Interviewer: How does a binder grip a small hydrophobic patch surrounded by negative charge? That is the problem at this largely helical site on the acyl carrier protein from Bauldia.

The target sequence is: MDTLGRVQKIIAEQLERPSDDVRPETRLENLGDSLDLIEVVYALEVEFKVDVPLNSKAPGESLDTVQDVARIIDRLVAEREAA

The starting nanobody is: QVQLVESGGGSVQAGGSLRLSCAASGTTLGDYILGWFRQAPGKEREGVAALIPKRDSTYYADSVKGRFTVSLDNAKNTVYLQMNSLKPEDTALYYCAAVIPDDAKLLKPESYDYWGQGTQVTVSA

Folding the sequences together gives this model.
């Protein structure tokens, strides 16, 4: 399962939402409130063993959609493995 | 205006238990994300446990999972850390902390706005 698929699975499980609700283009603000997203980010950090930046994303990155999250996680995993 | 005061620290032998308290004034803790942190000599402050009262959810550092329990008494506006099966490596200055839910990281000290002064826990072999 690729990063996007793993992210989708974790979000759906964490928020107890159907898989159809968690598409790559789905906006995070439509999935839950601030507390939901804090807990989702924690679950993702545990799964991928990364520290997801909320305020210091790389240039050109956004944290708007499920796909955005997956892209950031891919970069962080790649950076960890290259170190 | 928000003030947090820890108490309950002390010295205990390995295997023992302590309960830390963090009493709050100037706000109602139930609306916050609450955390316990610790700092041993020569080390960086690290997250121990977090509690989201609105979700009744708790989170723990791997090193304390199964041994420590965080809870909130709304009536006393006090958060607790029950520490069981204590080990010498748990020796540290323990802090409680609070933040309004926003772009927070549950076990990262830099996410927290309000801090107590700390209470010392010493665990002897």
């Amino acid at each position: 399962m690729d990063t996007l698929g793993r992210v989708q699975k974790i979000i759906a499980e964490q928020l107890e939402r159907p898989s159809d609700d968690v598409r790559p283009e789905t906006r995070l603000e439509n999935l839950g409130d601030s507390l939901d997203l804090i807990e989702v980010v924690y679950a993702l950090e545990v799964e991928f063993k990364v520290d997801v930046p909320l305020n210091s994303k790389a240039p050109g990155e956004s944290l708007d959609t499920v796909q955005d999250v997956a892209r950031i996680i891919d970069r962080l995993v790649a950076e960890r493995e290259a170190a | 205006q928000v003030q947090l005061v820890e108490s309950g620290g002390g010295s205990v032998q390995a295997g023992g238990s302590l309960r830390l308290s963090c009493a709050a004034s100037g706000t109602t803790l139930g609306d916050y994300i609450l955390g316990w942190f610790r700092q041993a000599p020569g080390k960086e402050r690290e997250g121990v446990a977090a509690l989201i009262p609105k979700r009744d959810s708790t989170y723990y550092a791997d090193s304390v999972k199964g041994r420590f329990t965080v809870s909130l008494d709304n009536a006393k506006n006090t958060v607790y850390l029950q520490m069981n099966s204590l080990k010498p490596e748990d020796t540290a200055l323990y802090y409680c902390a609070a933040v309004i839910p926003d772009d927070a990281k549950l076990l990262k000290p830099e996410s927290y706005d309000y801090w107590g002064q700390g209470t010392q826990v010493t665990v002897s072999a």

Designer: It has to cover the nonpolar side chains while giving nearby carboxylates polar partners. With each chain numbered sequentially, not by an antibody scheme, binder Ile33, Ile52 and Leu106 together cover target Leu35, Ile38 and Tyr42. Binder Arg55 pairs with target Asp33, Asp36 and Glu39, and binder Lys105 with target Glu45 and Asp51. All structures and effects on binding here are computed, not measured.

Interviewer: Each round builds on the baseline, the best design so far. What comes of Ser57→Arg in the binder's CDR2 with Leu106→Ile in CDR3?

Designer: The pair is predicted to be beneficial and becomes the baseline. Position 57 trades a hydrogen bond to target Glu39 for a salt bridge, which suits an acidic surface. Ile106 keeps leucine's packing against target Ile38 and Tyr42 and also reaches Glu39. Either substitution could supply the gain.

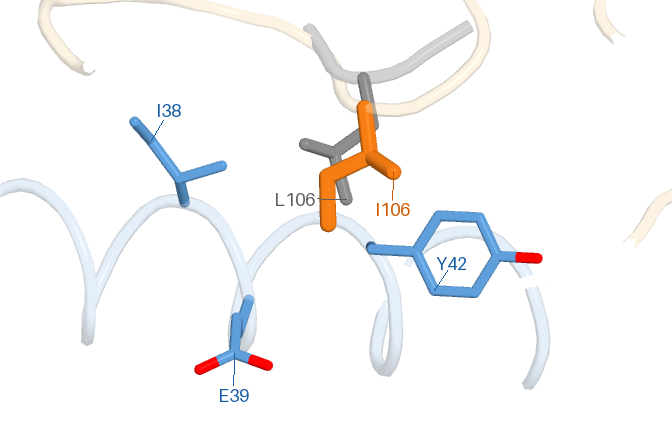
Leu106→Ile, with the old side chain gray, the new one orange, and target Ile38, Glu39 and Tyr42 blue. Each close-up shows one of several predicted models, with close polar atoms joined by dashes; the description keeps to bonds found in a majority of the models.

Interviewer: What about Gly30→Ser in CDR1 with Lys108→Arg in CDR3?

Designer: That is predicted to be neutral, so the baseline stays. Position 30 has no lasting target contact either way. Lys108 only grazes target Asp51, whereas arginine forms salt bridges with Glu45 and Asp51. Perhaps those merely repay the cost of displacing water.

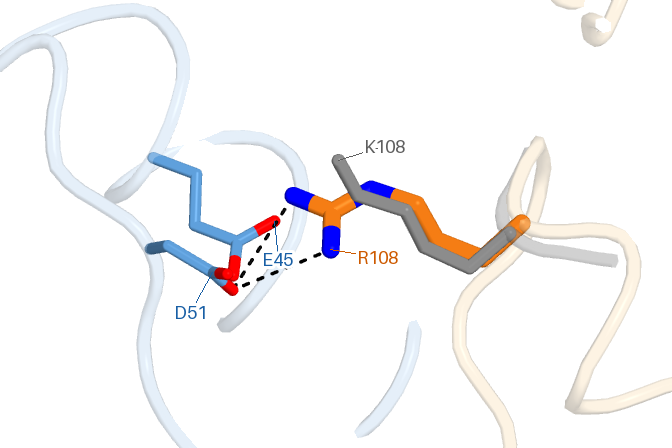
Lys108→Arg beside target Glu45 and Asp51.

Interviewer: And Arg55→Gln in CDR2 with Asp102→Ala in CDR3?

Designer: The prediction is strongly deleterious, with no reliable placement of the binder. In the baseline, Arg55 pairs with target Asp33 and Asp36 and rests on Leu35, while Asp102 just brushes target Ile38. Losing the positive charge is the likelier cause, though the two effects aren't separated.

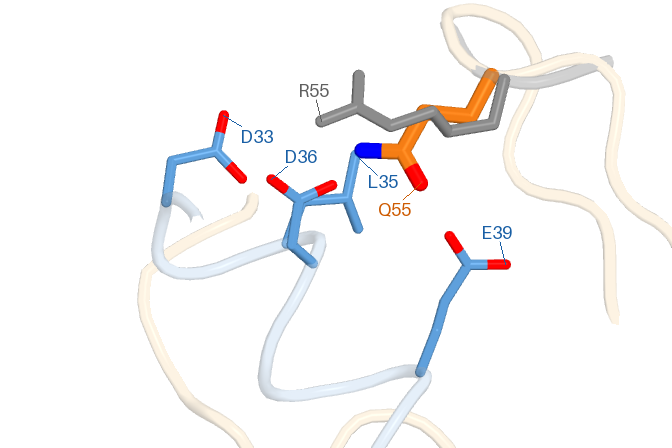
Arg55→Gln overlaid on the baseline pose, with target Asp33, Leu35, Asp36 and Glu39.

Interviewer: How do Ile33→Ser in CDR1 and Arg57→Lys fare?

Designer: They are predicted to be highly deleterious, and the binding geometry becomes uncertain. Serine is small and polar, a poor replacement for an isoleucine covering target Leu35 and Ile38. Lysine retains the charge at 57, but may not engage target Glu39 as arginine does.

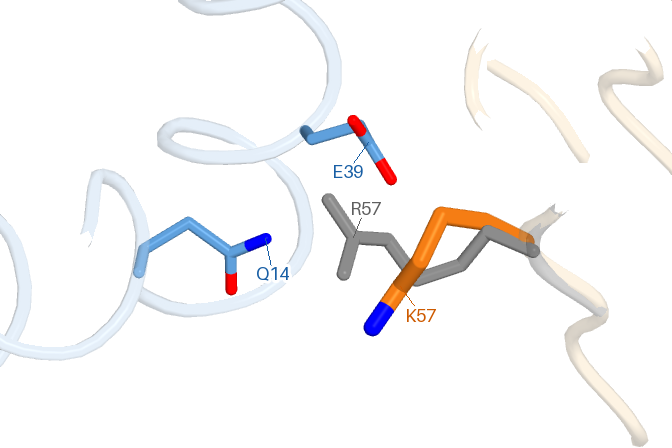
Arg57→Lys overlaid on the baseline pose, with target Gln14 and Glu39.

Interviewer: What happens with Asp103→Asn and Ile106→Leu, both in CDR3?

Designer: The predicted effect is neutral, and neither is kept. Asp103 skims target Leu54 and Asn55, while asparagine packs against the former and hydrogen-bonds to the latter. Leu106 gives up target Glu39 but holds Ile38 and Tyr42. This hints that Arg57 matters more in the first round's gain, unless Asn103 is masking a loss.

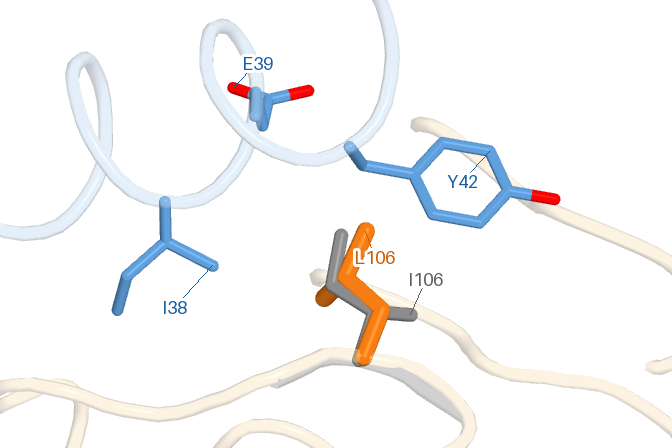
Ile106→Leu beside target Ile38, Glu39 and Tyr42.

Interviewer: Suppose CDR1 takes Gly30→Ser and Asp31→Asn together.

Designer: This round is predicted to be neutral too, leaving the baseline unchanged. Neither position steadily engages the target before or after, which probably explains why removing a negative charge here makes little difference.

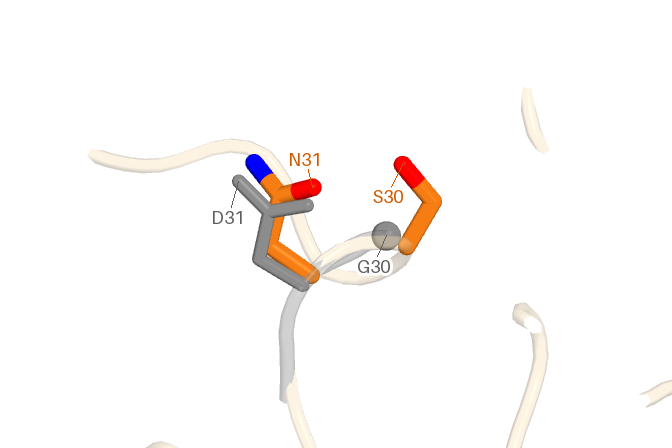
Gly30→Ser and Asp31→Asn, with no target residue near enough to draw.

Interviewer: What of Lys54→Gly in CDR2 with Lys108→Leu?

Designer: Together they are predicted to be severely deleterious, and no dependable complex emerges. Lys54 lies against target Leu35, and Lys108 lightly touches target Asp51. Removing both charges may reduce attraction to the acidic target, and glycine may also loosen CDR2.

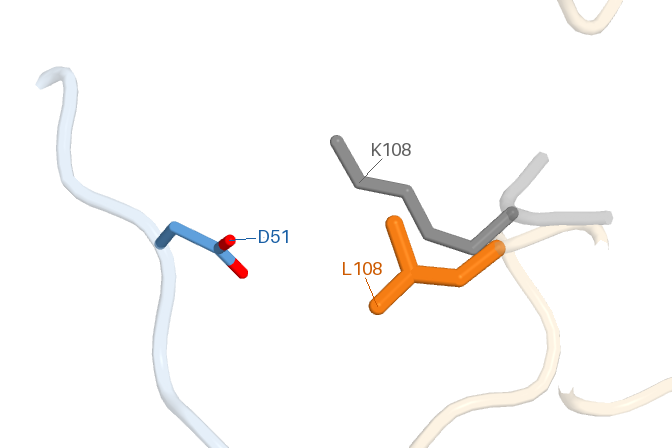
Lys108→Leu overlaid on the baseline pose, with target Asp51.

Interviewer: And Ile52→Phe with Arg57→Gln, both in CDR2?

Designer: A large deleterious effect is predicted, with the binder's position unresolved. Ile52 fits against target Leu35 and Glu39, where an aromatic ring could be too bulky. Glutamine, being uncharged, cannot reproduce Arg57's salt bridge to that same glutamate. Both may contribute.

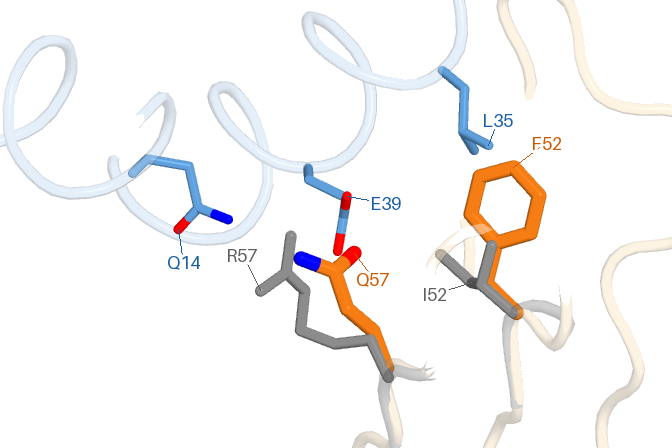
Arg57→Gln and Ile52→Phe overlaid on the baseline pose, with target Gln14, Leu35 and Glu39.

Interviewer: Where do Arg57→Leu and Asp103→Arg lead?

Designer: They are predicted to be strongly deleterious, and the binder docks differently. Position 57 leaves target Glu39 to lie against Ile38 and Leu54. Position 103, formerly near target Leu54 and Asn55, now forms a salt bridge with Glu13 and touches Ala43. These plausible contacts belong to another arrangement and apparently don't make up for the old one.

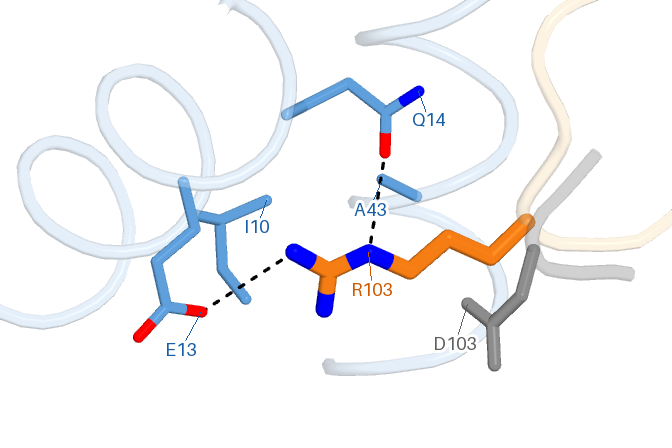
Asp103→Arg with the old binder overlaid on the new pose, beside target Ile10, Glu13, Gln14 and Ala43.

Interviewer: How about Ile52→Leu with Lys105→Leu in CDR3?

Designer: That combination is predicted to be very deleterious. Leu52 still meets target Leu35 and Glu39. Lys105, however, lies along target Val41, Glu45 and Leu54, forms salt bridges with Glu45 and Asp51, and hydrogen-bonds to the Val52 backbone. Leucine offers only packing, against target Pro53 and Leu54.

Elsewhere, binder Ile33 loses target Leu35, and binder Leu107 loses target Tyr42. New salt bridges, from binder Arg55 to target Glu39 and binder Lys108 to target Glu45 and Asp51, seem unable to compensate.

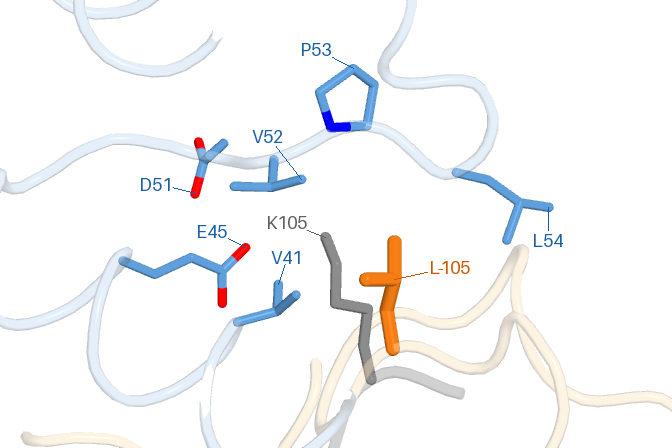
Lys105→Leu among target Val41, Glu45, Asp51, Val52, Pro53 and Leu54.

Interviewer: What follows from Tyr59→His in CDR2 and Lys105→Glu?

Designer: The computed outcome is heavily deleterious, without a trustworthy pose. Tyr59 hydrogen-bonds to target Glu39 and packs against it and Tyr42, a reach that histidine may lack. Glutamate at 105 would face target Glu45 and Asp51, probably turning attraction into repulsion.

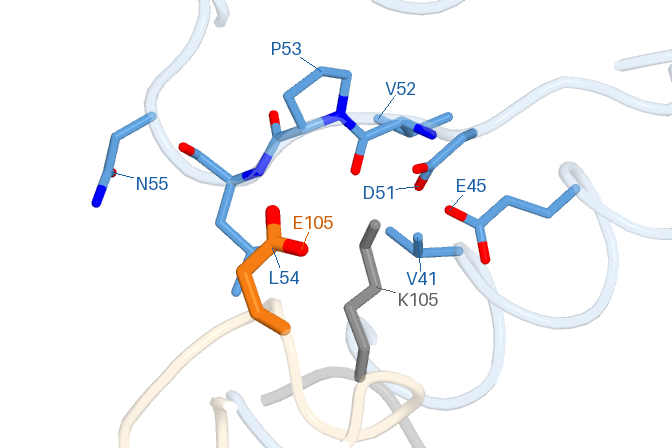
Lys105→Glu overlaid on the baseline pose, with target residues including Glu45, Asp51 and Val52.

Interviewer: And the CDR3 pair Ala104→Val and Leu107→Gly?

Designer: It is predicted to be sharply deleterious, leaving the docking uncertain. Ala104 sits at the edge of target Ile38 and Leu54, where valine might crowd the loop. Glycine removes the side chain that Leu107 rests on target Tyr42 and could make CDR3 floppier.

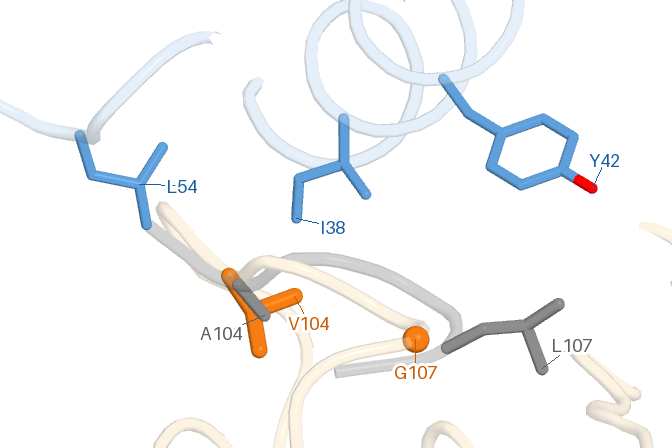
Leu107→Gly and Ala104→Val overlaid on the baseline pose, with target Ile38, Tyr42 and Leu54.

Interviewer: What do Arg55→Pro and Tyr59→Gln do?

Designer: They are predicted to be strongly deleterious, with no convincing bound arrangement. Proline cannot replace arginine's salt bridges to target Asp33 and Asp36, and it constrains the backbone. Glutamine can hydrogen-bond but lacks the ring that Tyr59 sets against target Tyr42. Either loss might be enough.

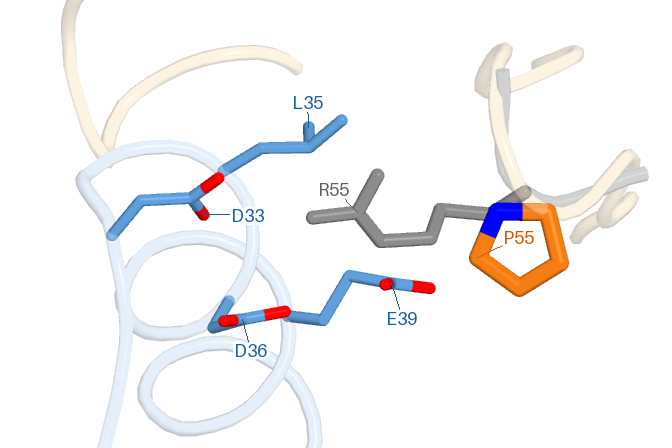
Arg55→Pro overlaid on the baseline pose, with target Asp33, Leu35, Asp36 and Glu39.

Interviewer: Take Asp103→Asn with Lys105→Asp.

Designer: Here the prediction is severely deleterious, and the binder cannot be placed reliably. Position 103 makes only glancing contact in the baseline, and asparagine there appears in a neutral round. Suspicion therefore falls on Asp105, a short acid replacing a long base beside target Glu45 and Asp51.

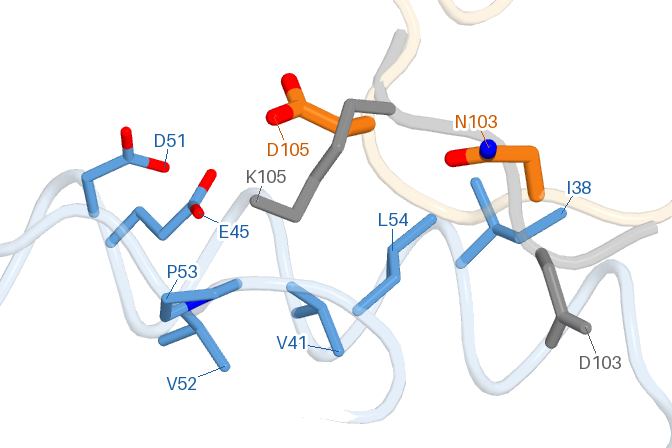
Lys105→Asp and Asp103→Asn overlaid on the baseline pose, with target residues including Glu45, Asp51 and Leu54.

Interviewer: How does Tyr59→Phe with Ile106→Ser turn out?

Designer: It is predicted to be highly deleterious, and the pose is in doubt. Phenylalanine lacks the hydroxyl for hydrogen bonding to target Glu39. Serine withdraws the nonpolar cover that either isoleucine or leucine gives target Ile38 and Tyr42. This round cannot apportion the damage.

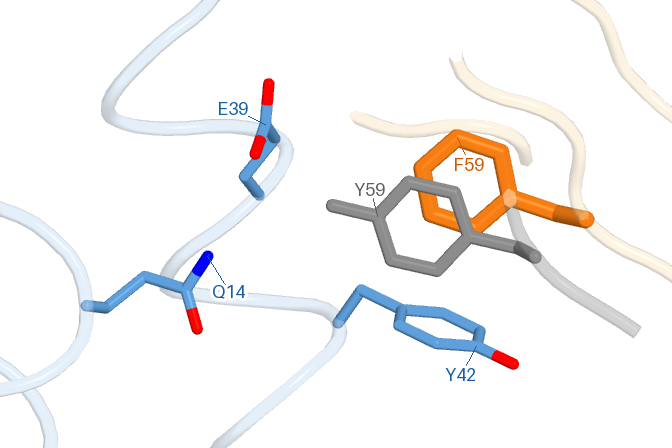
Tyr59→Phe beside target Gln14, Glu39 and Tyr42.

Interviewer: What about Pro101→Met and Asp102→Tyr in CDR3?

Designer: They are predicted to be deleterious, though less drastically. Methionine lies against target Leu35 as proline does, and tyrosine, like aspartate, scarcely reaches target Ile38. The contacts don't explain the decline.

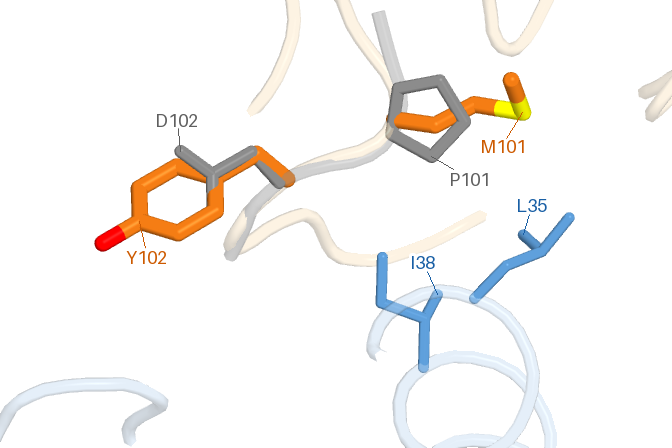
Pro101→Met and Asp102→Tyr beside target Leu35 and Ile38.

Interviewer: And Asp103→Asn with Lys105→Thr?

Designer: A deleterious effect is predicted. Position 103 remains marginal, brushing target Leu54. Thr105 packs only against that same leucine, losing lysine's salt bridges and backbone hydrogen bond. Binder Lys108 picks up target Glu45 and Asp51, so simply pairing those acids seems insufficient to replace Lys105.

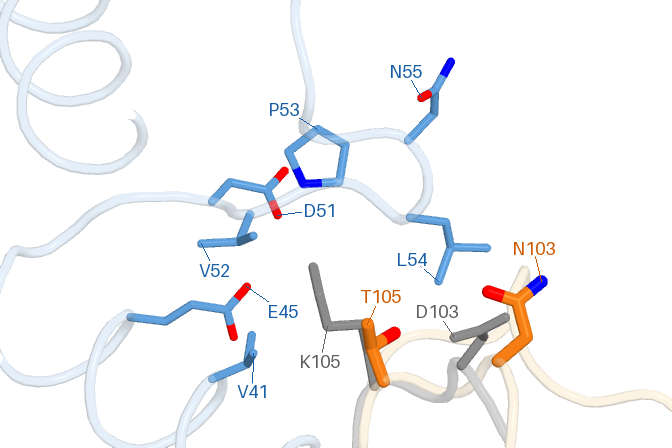
Lys105→Thr and Asp103→Asn, with target residues including Glu45, Asp51 and Leu54.

Interviewer: What is the result of Ile52→Val with Leu107→Ile?

Designer: The two are predicted to be strongly deleterious, and the binding mode changes. Val52 has no lasting contact where isoleucine meets target Leu35 and Glu39. Position 107 moves from target Tyr42 to Leu35, Ile38 and Glu39, with a backbone hydrogen bond to Glu39. Both side chains stay hydrophobic, so length or branching probably matters.

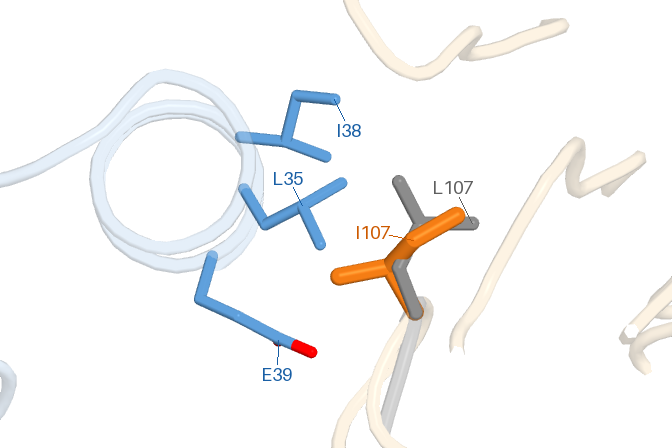
Leu107→Ile with the old binder overlaid on the new pose, beside target Leu35, Ile38 and Glu39.

Interviewer: And Ile100→Thr with Pro101→Gly in CDR3?

Designer: This pair is predicted to be beneficial, and both are carried forward. Position 100 has no steady contact either way, and glycine exchanges proline's packing against target Leu35 for a faint touch on Ile38. The gains lie elsewhere: binder Tyr59 hydrogen-bonds to target Gln14, binder Asp102 hydrogen-bonds to target Ser34, and binder Arg57 adds packing against target Glu39. The loop may be settling differently, though neither substitution can be credited alone.

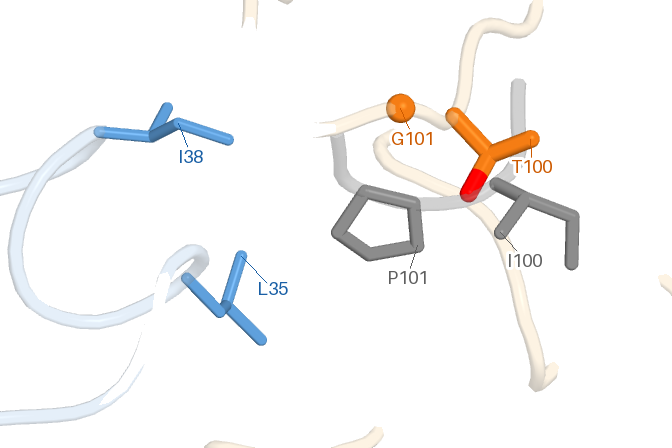
Pro101→Gly and Ile100→Thr beside target Leu35 and Ile38.

Interviewer: Which design comes out best overall?

Designer: The one carrying Ser57→Arg, Ile100→Thr, Pro101→Gly and Leu106→Ile. Relative to the start, that set is predicted to be strongly beneficial, with moderate confidence in the modelled interface.

Its sequence is: QVQLVESGGGSVQAGGSLRLSCAASGTTLGDYILGWFRQAPGKEREGVAALIPKRDRTYYADSVKGRFTVSLDNAKNTVYLQMNSLKPEDTALYYCAAVTGDDAKILKPESYDYWGQGTQVTVSA

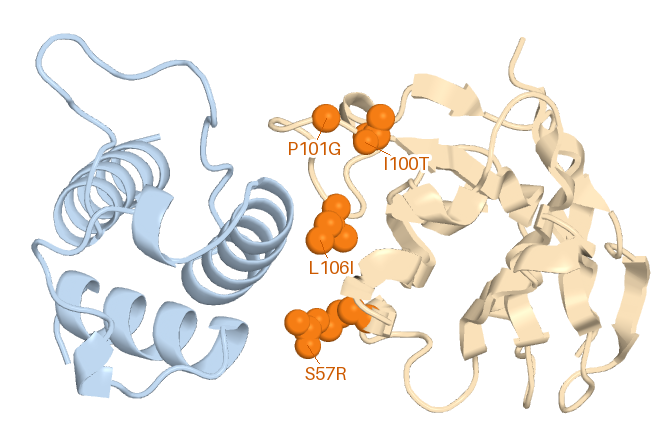
The final complex, with the target pale blue, the binder pale orange, and side chains that differ from the start as orange spheres.

Interviewer: So what does this target want from a binder?

Designer: The predictions favor a fitted hydrophobic center flanked by long, positive side chains. Binder Ile33, Ile52 and Ile106 cover target Leu35, Ile38 and Tyr42, and leucine also seems acceptable at 106. Binder Arg55 pairs with target Asp33 and Asp36, and binder Arg57 with target Glu39. Binder Lys105 combines nonpolar packing with a salt bridge to target Glu45 and a hydrogen bond to the Val52 backbone. Binder Tyr59 supplies a ring for target Tyr42 and hydrogen bonds to Gln14 and Glu39. In CDR3, Thr100 with Gly101 is favored, accompanied by Asp102's hydrogen bond to target Ser34.

Since the substitutions come in pairs, advice on single positions is inference. Still, the predictions argue against uncharged replacements at binder positions 55, 57 and 105, acids at 105, small polar residues at 33 or 106, and reshaping 52, 59 or 107. Extra salt bridges from position 108 appear to be no substitute for side chains that match both the shape and the charge of the site.